A proline on one of the strands of this target, a secreted protein, lies amid the site where a 118-residue nanobody sits. Around it are small and hydrophobic side chains, several glutamines and an aspartate.

Target sequence: MRKLLKGLLFAFVSQGALAASNATYLSCPGVDKRADDLVVVLDQQAGTASLQSGKSGEGLNFVSPASFGPKEVMWRYQSDRYPRKFSVDRVSLVLKVETTSTMTDKVYVESSTCTIVKPPSGAKF

Starting nanobody: QVQLVESGGGLVQAGGSLRLSCAASGSTSSIDLMGWYRQAPGKQRDFLAVISRDGSTAYADSVKGRFTISRDNAKNTAYLQMNSLKVEDTAVYYCAAFILRNPLTRYWGQGTQVTVSS

The two are predicted to dock like this:
Amino acid sequence: MRKLLKGLLFAFVSQGALAASNATYLSCPGVDKRADDLVVVLDQQAGTASLQSGKSGEGLNFVSPASFGPKEVMWRYQSDRYPRKFSVDRVSLVLKVETTSTMTDKVYVESSTCTIVKPPSGAKF
Amino acid sequence: QVQLVESGGGLVQAGGSLRLSCAASGSTSSIDLMGWYRQAPGKQRDFLAVISRDGSTAYADSVKGRFTISRDNAKNTAYLQMNSLKVEDTAVYYCAAFILRNPLTRYWGQGTQVTVSS
């Protein structure tokens, strides 16, 4: 009885409001030296991964469906010329970014050892 | 602002199928992901499936192979095709929309009841 009431309140309260989540925030400075402020947000309850960097463009500023496997979390960035695959190892916290050139089929791999960080204090929106 | 309206829920026998729809309106150009979630009485809200504007998807293990998410970007509508339904799929099903710059902010629909009888 009490759990049903709380569940119904959750369904109605979150529309249009800022809400905290139980997501994991990772600082991942090693992928791109020009974007050493990269933060990866892994939200298993939402099924998503997102990347945020004030020093980079769309390739490091997006939200994606993510596969939360037992060893790693994986997601993709779609691009006609340079699609990317991302993975974070759940134990080592190593982020790997595989970029494939669809013109040459060459694969470029970048990585960063990430650290778990606190989410930003308070809602900014 | 984004408003989401779910439809297509109802009563169905185990083994049956339903297709849920979620129509988005308002500032829909800001939506990148749309997703489906459910909450059964006395349980936490569960992730089911999520789809990007580009068509990339992720599914919860519990529904892989039975549920399929899709979207029509021109109609700003997401769909959940649910096949081989089981009694344990009984829940309120919620649609959500996500915007790129704030992964903590998401918009939710009102929910639609799905009841699976044996």
């Amino acid at each position: 009885m009490r759990k049903l009431l709380k569940g119904l309140l959750f369904a109605f309260v979150s529309q249009g409001a800022l809400a905290a989540s139980n997501a994991t925030y990772l600082s991942c400075p090693g992928v791109d030296k020009r974007a050493d402020d990269l933060v990866v947000v892994l939200d298993q309850q939402a099924g998503t991964a997102s990347l945020q960097s004030g020093k980079s463009g769309e390739g490091l500023n997006f939200v994606s469906p993510a596969s939360f496997g037992p060893k790693e979390v994986m997601w993709r960035y779609q691009s006609d010329r340079y699609p990317r695959k991302f993975s974070v190892d759940r134990v080592s916290l190593v982020l790997k970014v595989e970029t494939t050139s669809t013109m040459t089929d060459k694969v470029y791999v970048e990585s960063s050892t990430c650290t778990i960080v606190k989410p930003p204090s308070g809602a900014k929106f | 602002q984004v408003q989401l309206v779910e439809s297509g829920g109802g009563l169905v026998q185990a083994g049956g199928s339903l297709r849920l729809s979620c129509a988005a309106s308002g500032s829909t150009s800001s939506i990148d992901l749309m997703g489906w979630y459910r909450q059964a009485p006395g349980k936490q809200r569960d992730f089911l499936a999520v789809i990007s504007r580009d068509g990339s998807t992720a599914y919860a293990d519990s529904v892989k192979g039975r549920f399929t998410i899709s979207r029509d970007n021109a109609k700003n509508t997401a769909y959940l095709q649910m096949n081989s339904l089981k009694v344990e799929d009984t829940a309120v099903y919620y649609c959500a929309a996500f915007i790129l710059r704030n992964p903590l902010t998401r918009y939710w629909g009102q929910g639609t009841q799905v009841t699976v009888s044996s």

That proline is target P65, and the binder's CDR2 gathers around it. CDR1 lies over target T48 and V63 to P65, framework residues meet target A46 and G47, and CDR3 reaches toward target D43, Q52 and F62. Numbering runs sequentially along each chain and follows no antibody scheme.

All structures and outcomes here are computed, and none is measured. Each variant is compared with the parent, the leading design at that point. Swaps always refer to the binder.

## S56I

Binder S56, in CDR2, rests against target P65. What happens when this small polar residue becomes isoleucine?

Result: Predicted affinity rises, and S56I is carried forward. I56 still meets P65, and the binder settles a little differently. A branched hydrocarbon probably suits the nonpolar proline ring better than a hydroxyl does.

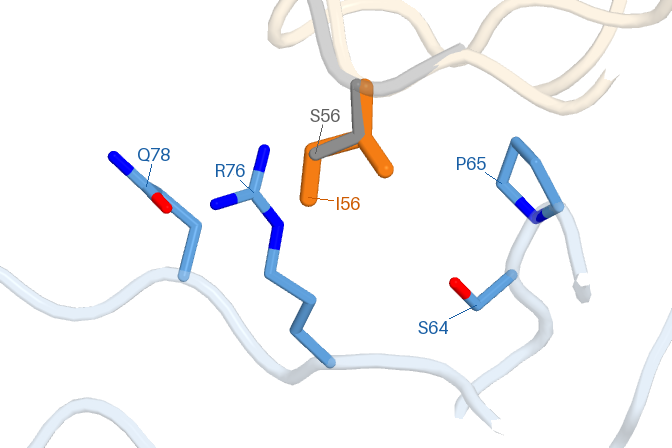
S56I beside target S64, P65, R76 and Q78, with the old side chain in gray, the new one in orange and target residues in blue. The close-ups each come from a single predicted structure, whose polar contacts are dashed; the description keeps to bonds found in a majority of the models.

## S30L

Binder S30, in CDR1, has no lasting contact with the target. Does a leucine here make a difference?

Result: The variant scores level with the parent, which stays. L30 finds no partner either, although the binder moves somewhat and I56 picks up target Q78. The added side chain seems too remote to matter.

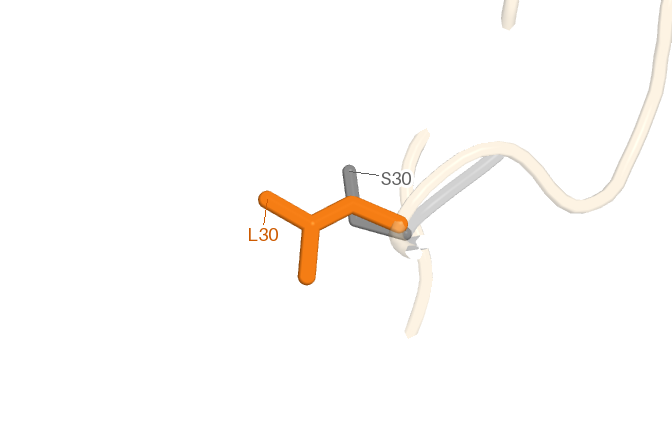
S30L, with the old binder overlaid on the new pose and no target residue near enough to draw.

## L100V

Binder L100, in CDR3, starts out against target F62 but has no stable contact in the current parent. How does the shorter valine fare?

Result: Predicted affinity holds steady, and the swap is not kept. V100 also stays clear of the target, so probably little is lost by shortening. Elsewhere, I56 meets target Q78 and L104 meets target Y25, to no evident benefit.

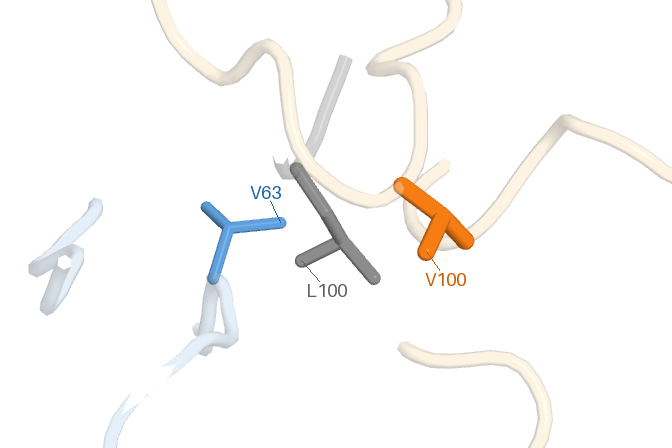
L100V with target V63.

## L33V and L100M

Binder L33, in CDR1, lies against target T48, V63, S64 and P65, while L100 remains unengaged. What comes of valine at 33 together with methionine at 100?

Result: The pair is predicted to improve binding, and both swaps join the parent. V33 keeps only V63 and S64, M100 grazes target N61, and the binder adjusts its position. A smaller residue at 33 may let it sit more comfortably on the strand, but neither swap is tested alone, so the credit cannot be assigned.

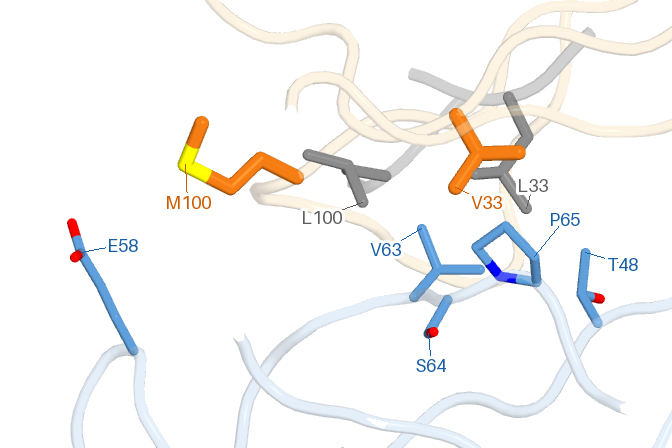
L33V and L100M with target T48, E58, V63, S64 and P65.

## I99L

Binder I99, in CDR3, only brushes target V63. Does moving the side chain's branch, from isoleucine to leucine, matter?

Result: Predicted binding is essentially unchanged, and I99 stays. L99 brushes V63 in the same way, while P103 gains target S50. So marginal a contact probably cannot distinguish the two isomers.

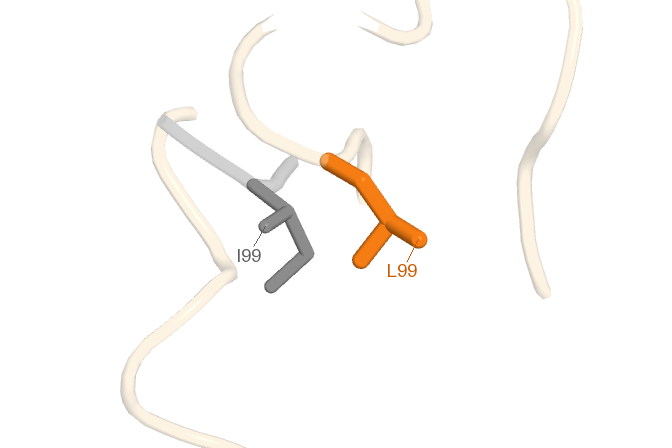
I99L, with no target residue close enough to show.

## S52N and T57D

In CDR2, binder S52 sits against target P65 and T57 grazes it. What do asparagine at 52 and aspartate at 57 bring?

Result: This variant scores alongside the parent and is set aside. Both positions keep their relation to P65, and N102 gains target F125. A proline ring offers no hydrogen bond or charge, which may be why the new polar groups add nothing.

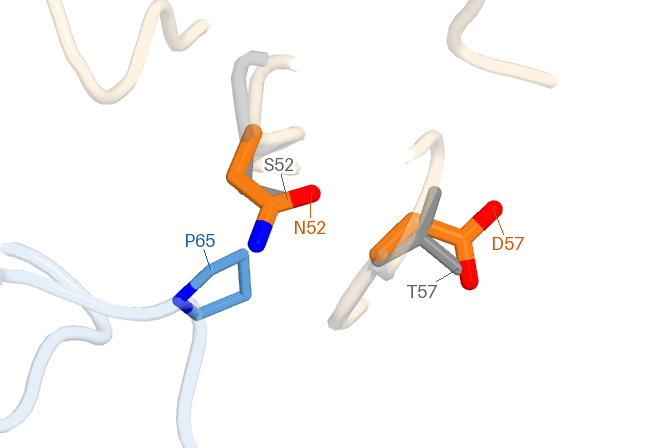
S52N and T57D near target P65, with the old binder superposed on the new pose.

## L104F

Binder L104, in CDR3, now leans on target Y25. What does the aromatic ring of phenylalanine do here?

Result: Predicted affinity barely moves, so L104 remains. F104 touches target V41 and F125 as well as Y25. The contacts do not explain why this wider reach brings no gain.

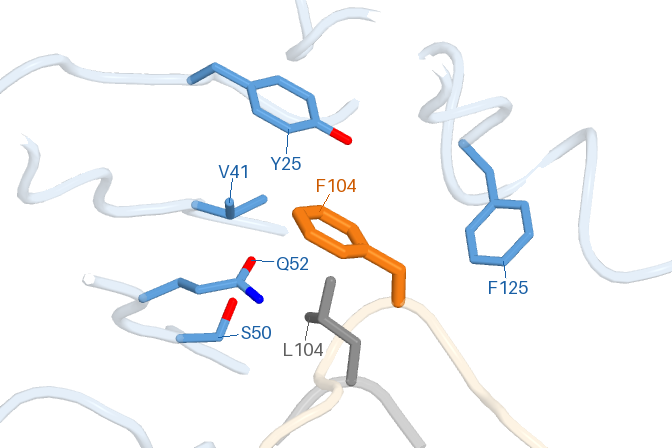
L104F among target Y25, V41, S50, Q52 and F125.

## R106F

Binder R106, in CDR3, forms a salt bridge with target D43. What follows if phenylalanine takes its place?

Result: Predicted affinity falls sharply, and the swap is dropped. F106 has no consistent partner, and the binder adopts a different pose. An uncharged ring cannot pair with a carboxylate, which suggests that the salt bridge helps fix the binder's orientation.

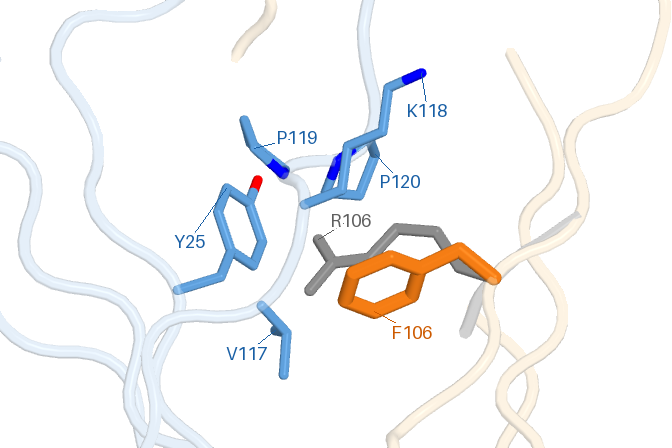
R106F with target Y25, V117, K118, P119 and P120, the old binder overlaid on the new pose.

## V50Q

Binder V50, in CDR2, is another residue lying against target P65. How does the longer, polar glutamine compare?

Result: The variant scores far below the parent and is discarded. No reliable placement emerges, so there are no new contacts to read. Plausibly the space beside the proline is too tight and nonpolar for an amide that needs hydrogen-bond partners.

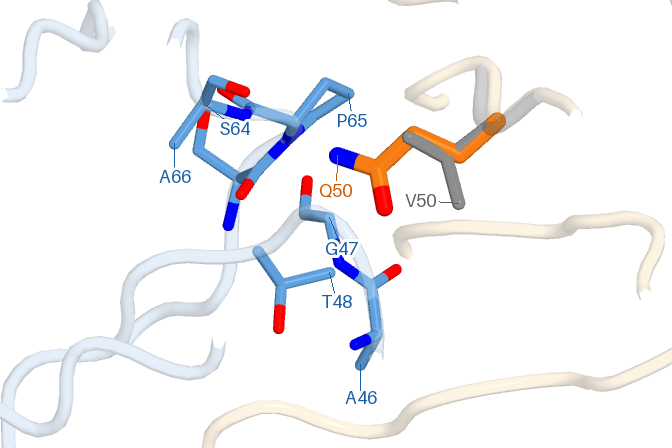
V50Q superposed on the parent's pose, with target A46, G47, T48, S64, P65 and A66.

## L104H

Binder L104 still rests on target Y25. What about histidine, a ring that can also form hydrogen bonds?

Result: There is no clear change in predicted binding, and the parent stands. H104 hydrogen-bonds to Y25 and lies against both it and target F125, while P103 gains target S50. The new bond may merely replace one that these groups would make with water.

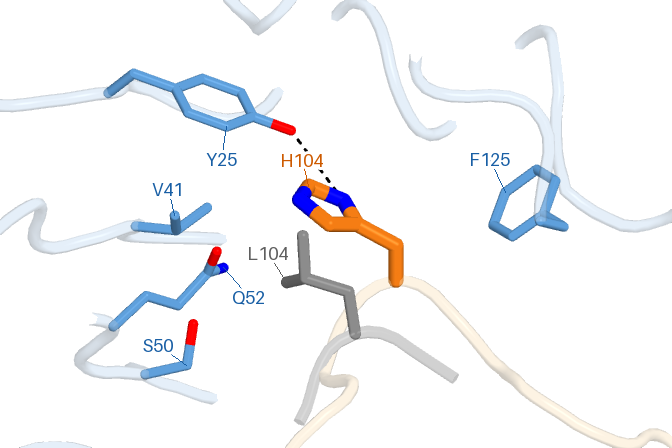
L104H among target Y25, V41, S50, Q52 and F125.

## A58G and I99A

Binder A58, in CDR2, contacts target P65, and I99 skims target V63. What happens when they shrink to glycine and alanine, respectively?

Result: Together the swaps are predicted to impair binding, and neither is kept. G58 only grazes P65, while A99 still skims V63. Binder D32 loses V63, and P103 gains target S50. Thinner cover over the proline is a plausible cause, but the loss of bulk at 99 could matter too.

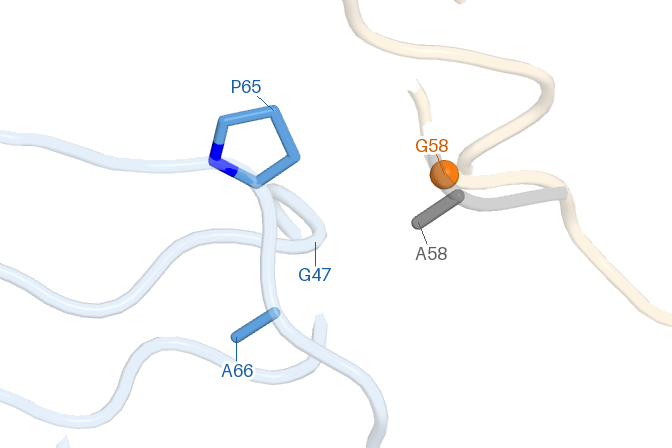
A58G with target G47, P65 and A66.

## I99M and R106D

Binder I99 lightly touches target V63, and R106 pairs with target D43. How does the design respond to methionine at 99 and aspartate at 106?

Result: Predicted affinity falls steeply, so the parent is retained. The binder sits in another pose, where D106 forms a salt bridge with target R81 and M99 brushes target Y82. Aspartate would repel D43 in the original arrangement. That reading agrees with R106F, though a share for I99M cannot be excluded.

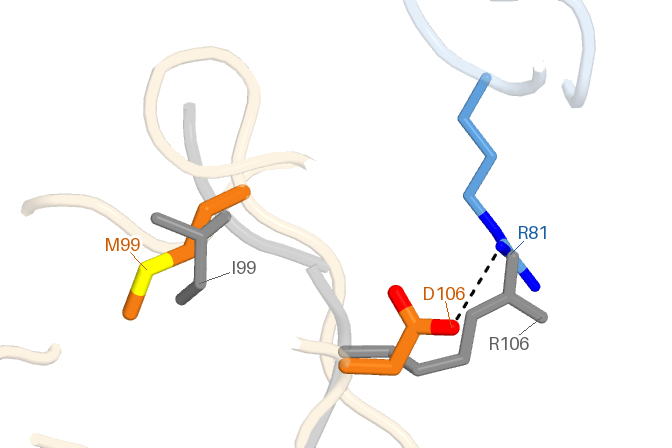
R106D and I99M with target R81, the old binder overlaid on the new pose.

## D32P and F98D

Binder D32, in CDR1, touches target V63, and F98, in CDR3, lies on target A46 and V63. What do proline at 32 and aspartate at 98 do?

Result: The pair is predicted to impair binding severely and is dropped. The binder has no dependable position on the target. Aspartate would put a charge where a ring covers nonpolar side chains, and proline may distort CDR1. Either could be responsible.

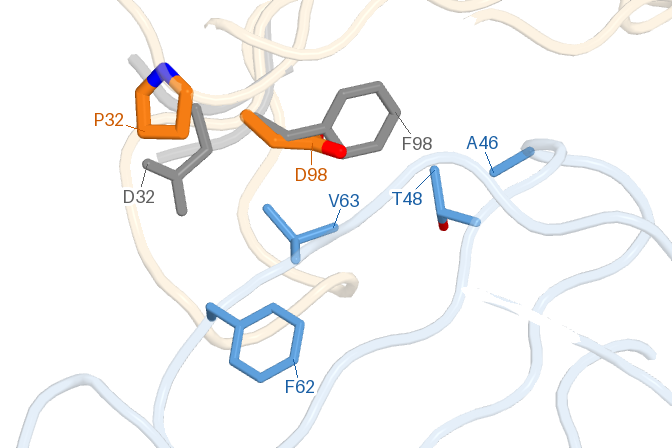
F98D and D32P superposed on the parent's pose, with target A46, T48, F62 and V63.

## R101I

Binder R101, in CDR3, makes no persistent contact with the target. Does exchanging it for isoleucine matter?

Result: The variant scores above the parent and takes its place. I101 has no regular partner either, but the binder repositions: M100 gains target Q52, L104 gains target V63, and P103 largely lets go of Q52. The effect looks indirect, perhaps because a branched, uncharged residue favors another loop shape.

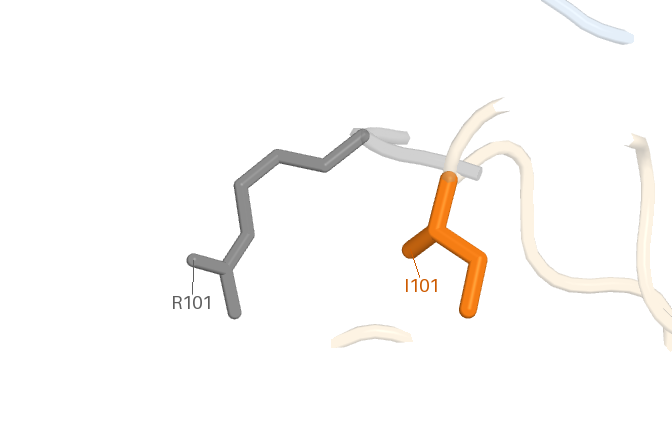
R101I, with no target residue within drawing range.

## P103S

Binder P103, in CDR3, now just skims target Q52. What happens when this rigid residue becomes serine?

Result: Predicted affinity stays about the same, and P103 is retained. S103 also skims Q52, and neighboring N102 gains a backbone hydrogen bond with that glutamine. The bond may be offset by a looser loop, or both effects may be small.

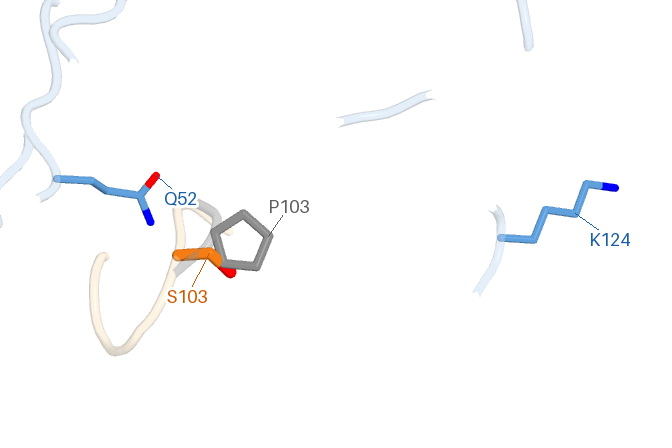
P103S with target Q52 and K124.

## L104Y

Since R101I, binder L104 lies against target V63. How does tyrosine fare in this setting?

Result: Predicted affinity falls, and L104 stays. Y104 keeps V63 and adds target F125, so the contacts alone do not explain the decline. Phenylalanine and histidine are neutral in the earlier parent, which suggests that either the hydroxyl or the new setting makes this ring a poorer fit.

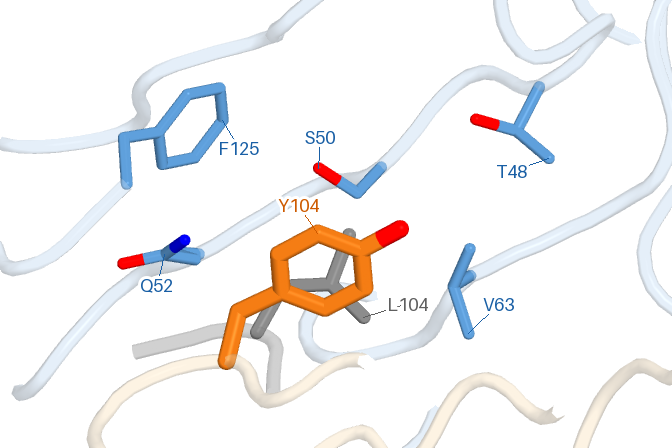
L104Y among target T48, S50, Q52, V63 and F125.

## What the target wants

The best design carries L33V, S56I, L100M and R101I. It scores far above the starting nanobody, and its interface is predicted with confidence.

Final nanobody: QVQLVESGGGLVQAGGSLRLSCAASGSTSSIDVMGWYRQAPGKQRDFLAVISRDGITAYADSVKGRFTISRDNAKNTAYLQMNSLKVEDTAVYYCAAFIMINPLTRYWGQGTQVTVSS

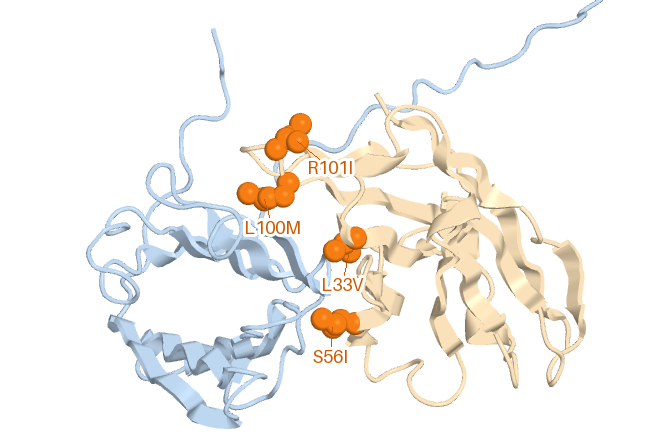
The whole final complex, with the target in pale blue, the binder in pale orange and the side chains that differ from the start as orange spheres.

The predictions favor close, mostly nonpolar cover for target P65, supplied by binder V50, S52, I56 and A58. Isoleucine is preferred to serine at 56, where it also reaches target R76. They also favor arginine at binder 106, opposite target D43.

Between these anchors, binder D32, V33 and L104 meet target V63, and F98 covers target A46 and T48. Framework Y37 hydrogen-bonds to the backbone of target A46, with F47 alongside, though neither is varied. V33 and M100 are favored as a pair, with M100 ending up against target Q52 and F62. Isoleucine at 101 seems to help from outside the interface.

The predictions argue against glutamine at 50, an aromatic or acidic replacement at 106, and tyrosine at 104. They also disfavor the combinations A58G with I99A and D32P with F98D. Extra contacts around target Y25 and F125 bring no predicted gain, so fit at the center of the site appears to count for more than reach at its edge.